# Fitting a nanobody to the UPF0102 protein HKN65_07290

A surface that mixes arginines, histidines and greasy side chains poses an awkward chemical problem. A binder has to cover the nonpolar patches without leaving neighbouring polar groups stripped of water and short of partners. The site on HKN65_07290, a UPF0102 protein from Gammaproteobacteria, was such a surface, assembled from strands, loops and a stretch of helix. The binder was a 119-residue nanobody.

Target sequence: MARRSTGAVGRRAERLACRYLEARGLRPVAQNFRRRGGEIDLLMLEDACLVVVEVRYRKSSAFIDPELTVDRHKQRRLVRTAALFLARHRHFAGHAMRFDVVSIEGHDKPRVRWIRDAFRPDDSKL

Starting nanobody: EVQLVESGGGLVQPGGSLRLSCAASGRTSSINFVGWFRQAPGQEREFVALIFWSDGSADYSDSAKGRFTISRDNAKNTVYLQMNSLKPEDTGVYFCAASTLDANADDYWGQGTQVTVSS

Predicted complex (target, then binder):
């Protein structure tokens, strides 16, 4: 089983997503933040809003819209991991937070889709 | 490695101005952004402003907006914080910090410089 091949593909997708968002005025704050039970691929700053970005890669034959599949377990992990990031990196304690998805489809001529505000945390559970 | 040295602190009357400097040395090419923080006695460290190393874009806390300006001098690897219209509540030790894109790496911190606003 070649877990490292998916890691290399994932890192390239993250670089593409970061460049795509930079071109649109966002600034990268951090990458690959890891804690027990969760990882954040990319954190960007747009004005006074800290944007948690989930990056996805799909071959061009995907038939399901990727932004519809951020399941509740992944959402909870992202929200918890973002809270840990804020606790460690107090630069952003007063910033608004948003969760976006960037989907990259294809390999040689990738198409990038940016889904702003892809989900909202369930306040009753946090 | 990156070393940061703050300077420019001092005693100033309310309404006065100060300019703080944060001189970076070492492997400065790894820096993504530099921020200023302050800490009053008995308080937690508070974000003031940050500036991105590559293009100089900046972000400010609510308390800093309109009074403070963060800037950098590319040739000197130095970040400045111009503080105008100073108030007693701006009193504290001001630290600069540099962050890289690796969220799991430690930030680099300066030693701090004291700012006192008092009549």

Every structure and binding outcome here was computed, and none was measured. Numbering runs sequentially along each chain rather than following an antibody scheme.

In the starting model, the binder's CDR3 paired backbone to backbone with target Q31 and formed a salt bridge with target R88. CDR1, CDR2 and the framework lay against target R27, V29, L45 and the loop carrying H91, F92 and H95. Each trial made substitutions in the binder and was compared with the incumbent, the best design up to that point.

## Trial 1: F33H

Predicted binding to the target improved after F33H. The CDR1 phenylalanine had packed against target V29, H91 and F92. Histidine kept V29 and H91 but let go of F92, while binder F52 and L101 gained contact with V29 and binder S57 hydrogen-bonded to target R27. A smaller, more polar ring may have let its neighbours settle closer. This design became the incumbent.

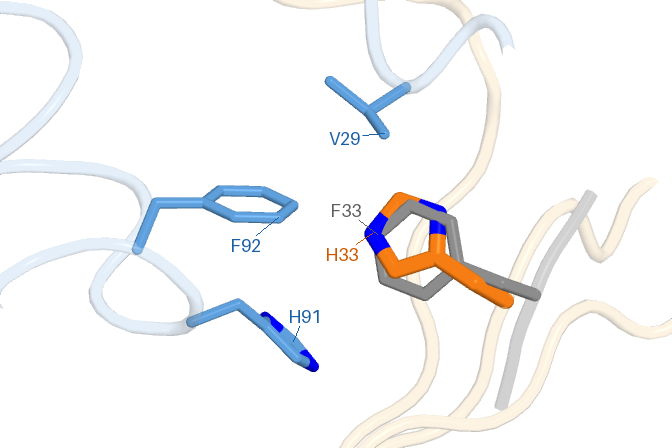
F33H beside target V29, H91 and F92, with the old side chain gray, the new one orange and target residues blue. Each close-up shows one of several predicted models, with close polar atoms joined by dashes; only those that persist from model to model count as bonds in the text.

## Trial 2: G35S

G35S in the binder strengthened predicted binding. Glycine at this CDR1 position had only grazed target H91, whereas serine hydrogen-bonded to it. Binder D55 also packed against target R27, although CDR3 lost contacts with target F85 and H89. The small hydroxyl probably helped by giving the histidine ring a polar partner. G35S was carried forward.

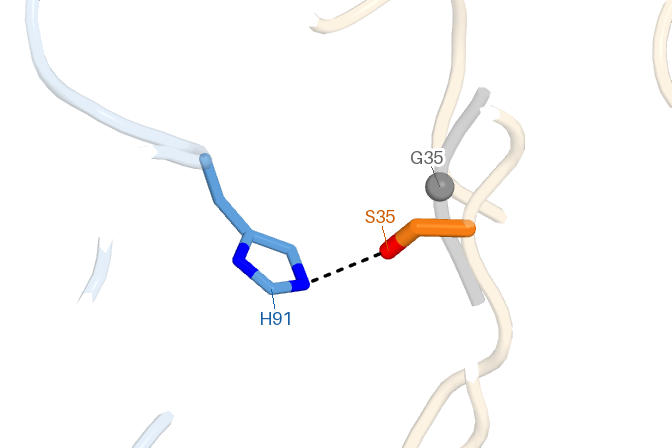
G35S with target H91.

## Trial 3: A105I

Owing to A105I, the modelled complex weakened. The CDR3 alanine had brushed target R88, but isoleucine found no lasting contact, and binder D55 stopped packing against target R27. The added bulk bought nothing, though these contacts did not clearly explain the decline. A105 stayed.

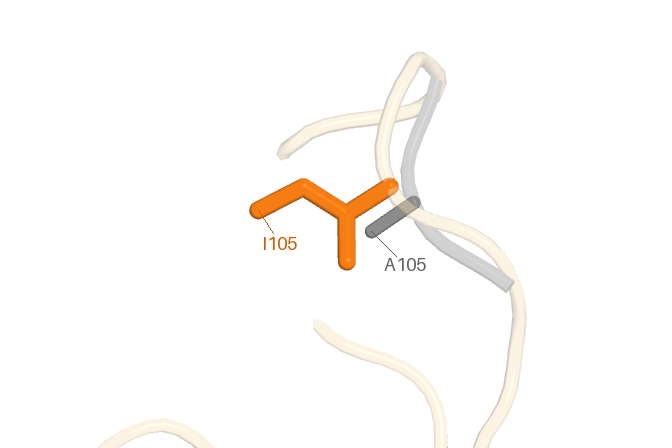
A105I, with no target residue close enough to be drawn.

## Trial 4: S54R and D59T

With S54R and D59T, both in CDR2, the binder's predicted hold was about the same. S54 had made no stable contact, and arginine reached target E22 to form a salt bridge. D59 had packed against target L45 and hydrogen-bonded to H95, whereas threonine only skimmed target L45, D47 and H95. A gain might have offset a loss, or neither might have mattered much. The incumbent stood.

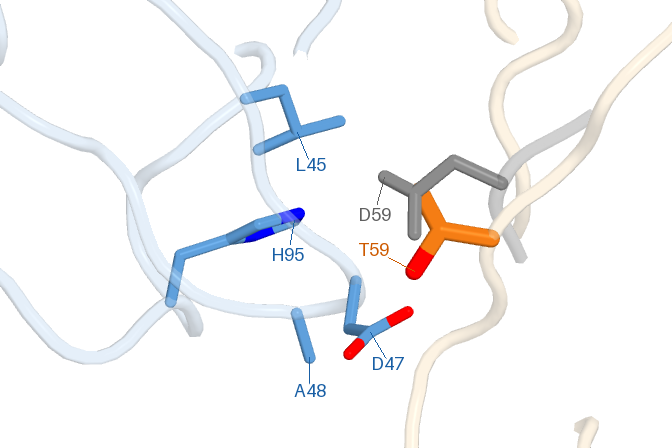
D59T among target L45, D47, A48 and H95.

## Trial 5: S54R

Predicted binding after S54R alone was essentially unchanged. The salt bridge to target E22 formed again, but the arginine also lay near the positive charge of target R27. Repulsion, or the cost of shedding water, may have cancelled the attraction. The substitution was not kept.

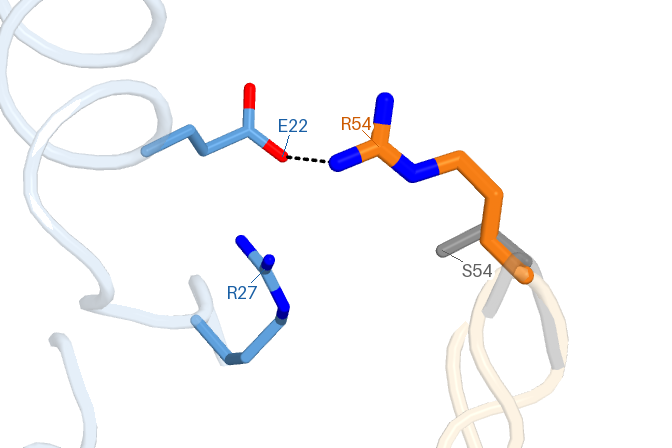
S54R with target E22 and R27.

## Trial 6: L50I and L101Q

L50I and L101Q together greatly weakened predicted binding. In CDR2, isoleucine packed against target F92 as leucine had. In CDR3, glutamine kept the backbone hydrogen bond with target Q31 but lost the leucine's packing against P28, V29 and Q31. Binder D59 also lost its packing on target L45, and new contacts with target H91 did not compensate. Losing the nonpolar cover over the strand was the likelier cause, but neither substitution was tested alone. Both were dropped.

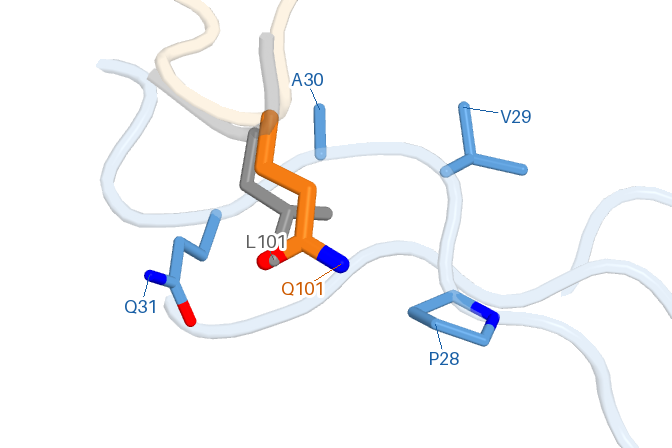
L101Q along target P28, V29, A30 and Q31.

## Trial 7: F52L

F52L left the modelled complex about as stable as before. The CDR2 phenylalanine had spanned target R27, V29 and L45, while leucine reached only R27. Binder D55 and D59 lost some packing too, but binder H33 gained target F92, and binder S35 and S99 gained contacts with target H91. The interface seemed to trade one patch for another, and the incumbent remained.

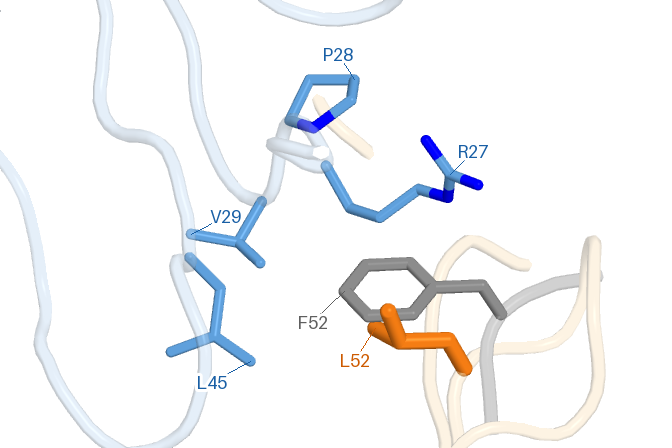
F52L facing target R27, P28, V29 and L45.

## Trial 8: F52L and D59T

With F52L and D59T together, the predicted hold tightened. Leucine now packed against both target R27 and L45. Threonine kept the aspartate's hydrogen bond to target H95 and packed against A48 instead of L45. Binder H33 and S35 nestled closer to the target's H91 loop, although binder E44 lost its salt bridge to target R90 and binder L101 its packing on target Q31.

F52L had been neutral alone, and D59T neutral alongside S54R. The gain therefore belonged to the pair, which perhaps let CDR2 seat differently. Both joined F33H and G35S in the incumbent.

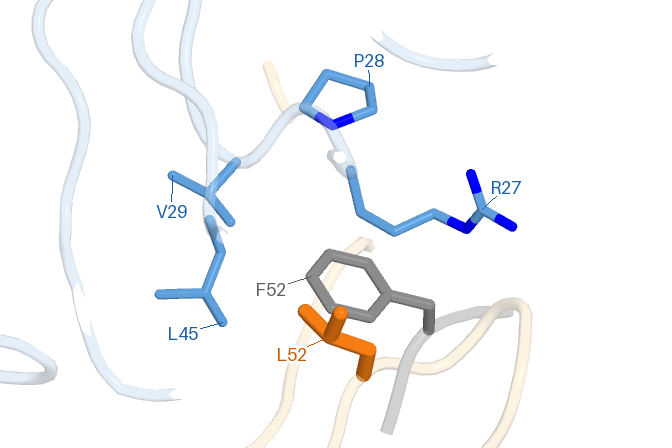
F52L, made here with D59T, against target R27, P28, V29 and L45.

## Trial 9: H33Q

Predicted binding after H33Q was about the same. Histidine had packed against target V29, H91 and F92. Glutamine gave up H91, kept the other two and hydrogen-bonded to the V29 backbone. A ring was apparently optional if a polar side chain of similar reach took its place. H33 stayed.

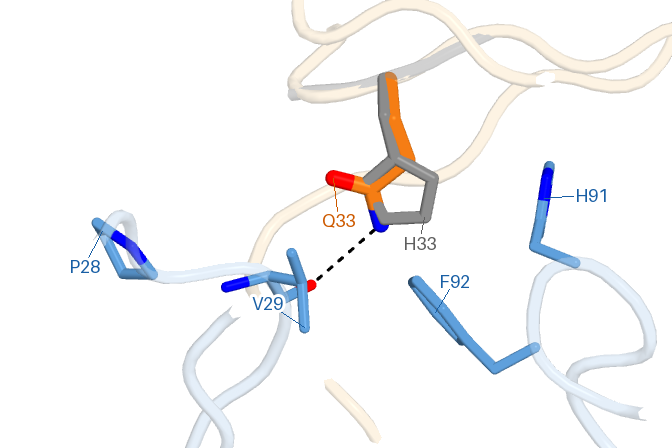
H33Q with target P28, V29, H91 and F92.

## Trial 10: L52H and T100I

L52H and T100I in the binder weakened predicted binding. Histidine at 52 kept contact with target R27 but lost L45. At CDR3 position 100, isoleucine merely grazed target V29, as threonine had. A polar ring may have suited the patch less than leucine or phenylalanine, though T100I could not be ruled out. Neither was kept.

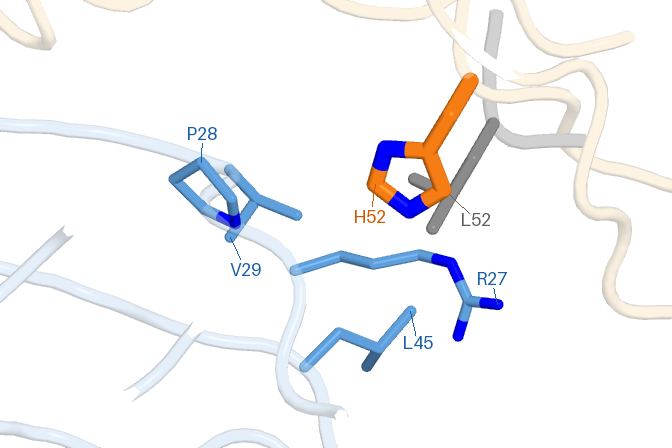
L52H near target R27, P28, V29 and L45.

## Trial 11: A103Q

Owing to A103Q, the predicted complex weakened sharply, and the binder could no longer be placed reliably. This CDR3 alanine had packed against target F33 and F85, while its backbone hydrogen-bonded to target Q31 and H89. So enclosed a position probably had room for a methyl group but not a long polar side chain. A103 was retained.

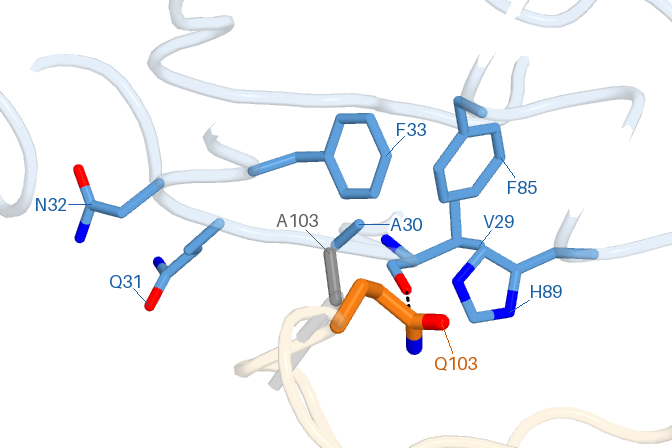
A103Q amid target V29, A30, Q31, N32, F33, F85 and H89.

## Trial 12: S54G

With S54G, the predicted hold hardly changed. Serine had only brushed target R27 and glycine made no persistent contact, while binder S99 picked up packing against target H91. Since arginine had also been neutral here, position 54 appeared to contribute little. The incumbent stood.

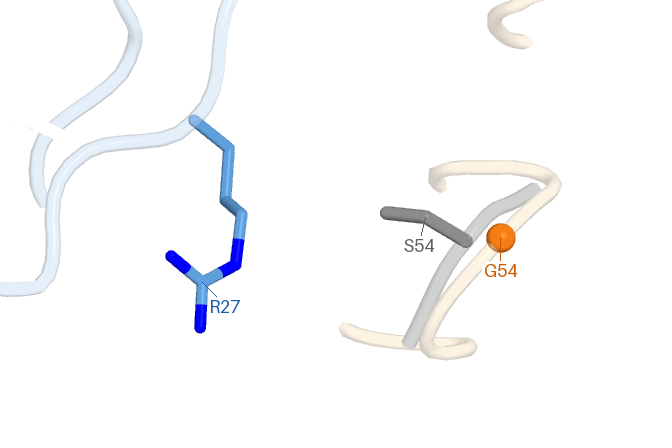
S54G near target R27.

## Trial 13: D107N

Predicted binding fell steeply after D107N, leaving no trustworthy model of the complex. The CDR3 aspartate had hydrogen-bonded to both target H89 and H91. Asparagine has nearly the same shape, but it loses the charge and swaps an accepting oxygen for a donating amide group. The histidines therefore seemed to need the carboxylate itself. D107 stayed.

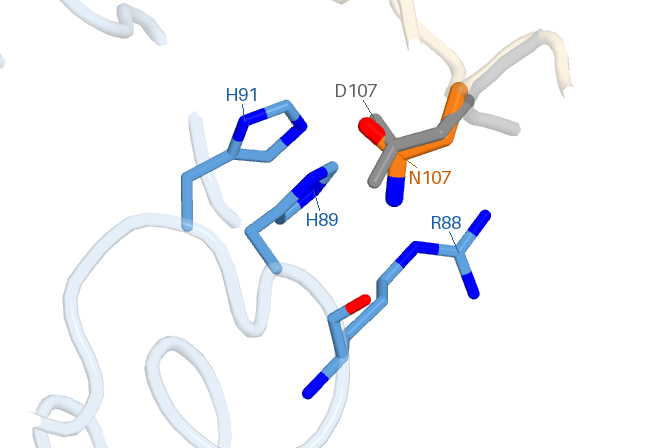
D107N, laid onto the earlier design's pose, with target R88, H89 and H91.

## Trial 14: H33T and D106Q

H33T and D106Q together weakened predicted binding. The short threonine scarcely reached target V29, H91 and F92, all of which histidine had packed against. In CDR3, neutral glutamine gave up the aspartate's salt bridge to target R88. Either loss could have explained the result, and both substitutions were discarded.

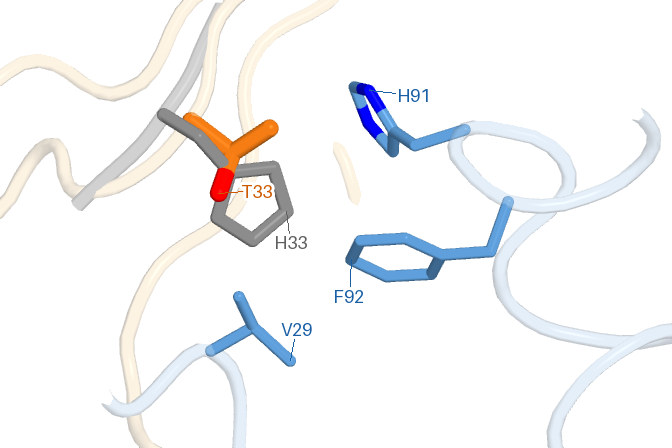
H33T facing target V29, H91 and F92.

## Trial 15: T59I

Owing to T59I, the modelled complex became much weaker. Isoleucine packed against target L45 and H95 but lost threonine's contact with A48 and its hydrogen bond to H95. Binder H33 lost packing on target H91 and F92, and binder S35 lost its hydrogen bond to H91, although binder E44 regained target R90. A larger side chain with no polar group may have unseated the binder from this loop. T59 was retained.

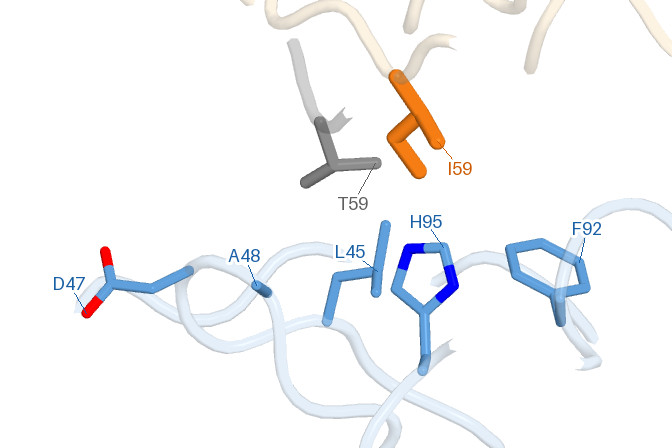
T59I among target L45, D47, A48, F92 and H95.

## Trial 16: S99I

With S99I, the predicted hold loosened drastically, and no dependable binding arrangement emerged. The CDR3 serine had hydrogen-bonded to target H91. Isoleucine removed that hydroxyl and probably crowded a histidine already surrounded by binder residues. S99 stayed.

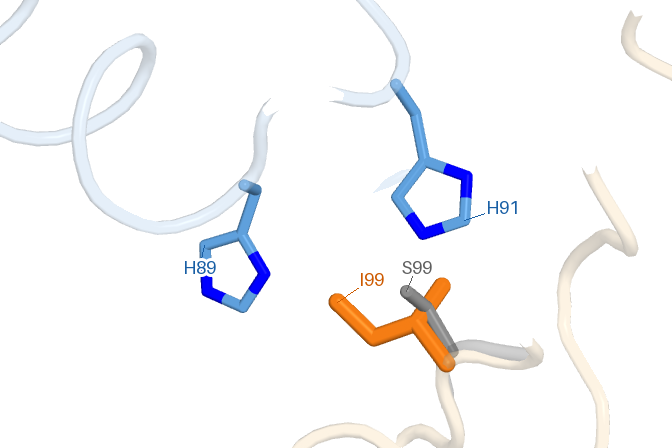
S99I, laid onto the earlier design's pose, with target H89 and H91.

## Trial 17: A97L and D106W

Predicted binding after A97L and D106W was far weaker, and the binder's placement became uncertain. A97, at the base of CDR3, had lightly touched target H91, and D106 had formed the salt bridge to target R88. Crowding by either larger residue, or loss of the charge, could have been responsible. Neither was kept.

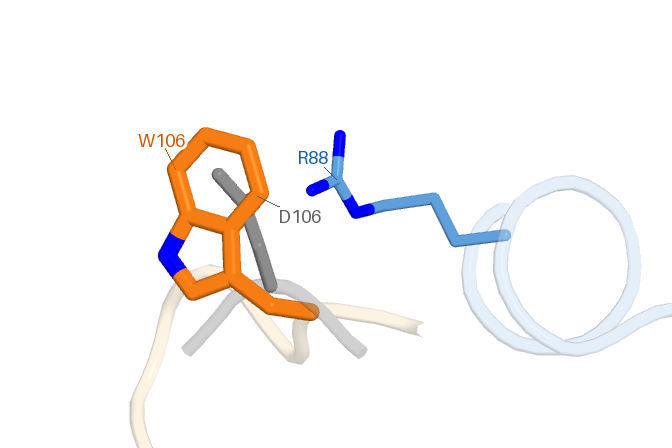
D106W beside target R88.

## The resulting design

The best design overall came from trial 8 and carried F33H, G35S, F52L and D59T. Its predicted binding was far better than the starting nanobody's, and its interface was modelled with confidence.

Final nanobody: EVQLVESGGGLVQPGGSLRLSCAASGRTSSINHVSWFRQAPGQEREFVALILWSDGSATYSDSAKGRFTISRDNAKNTVYLQMNSLKPEDTGVYFCAASTLDANADDYWGQGTQVTVSS

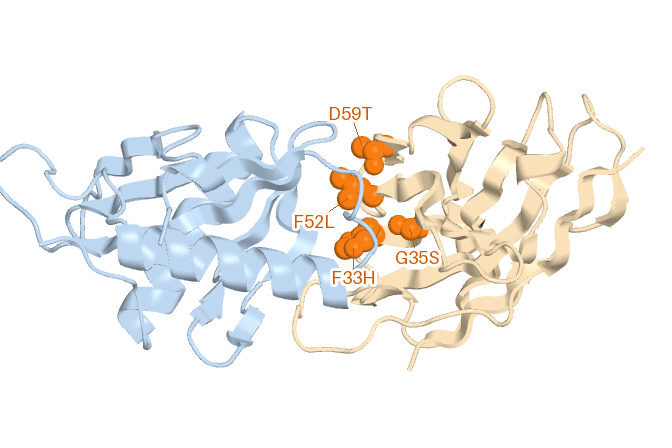
The whole final complex, with the target pale blue, the binder pale orange and side chains that differ from the start as orange spheres.

## What the target wants from a binder

The predictions favored polar partners of modest size for the target's histidines: binder S35 and S99 for H91, the D107 carboxylate for H89 and H91, and T59 for H95. At binder position 33, histidine or glutamine served well against target V29 and F92.

Along the target's strands, the favored design kept a compact A103, hydrogen bonds from binder N104 to the target backbone, and leucines at 52 and 101, with L52 paying off in combination with T59. Binder F37, F47 and L50 covered the H91 loop, while D55 and D106 paired with target R27 and R88. Support for L101 and D106 was less direct, since they were only changed alongside other residues.

The predictions argued against neutralizing D107, putting isoleucine at binder positions 59, 99 or 105, and placing a long side chain at 103. An extra salt bridge from position 54 offered no computed advantage.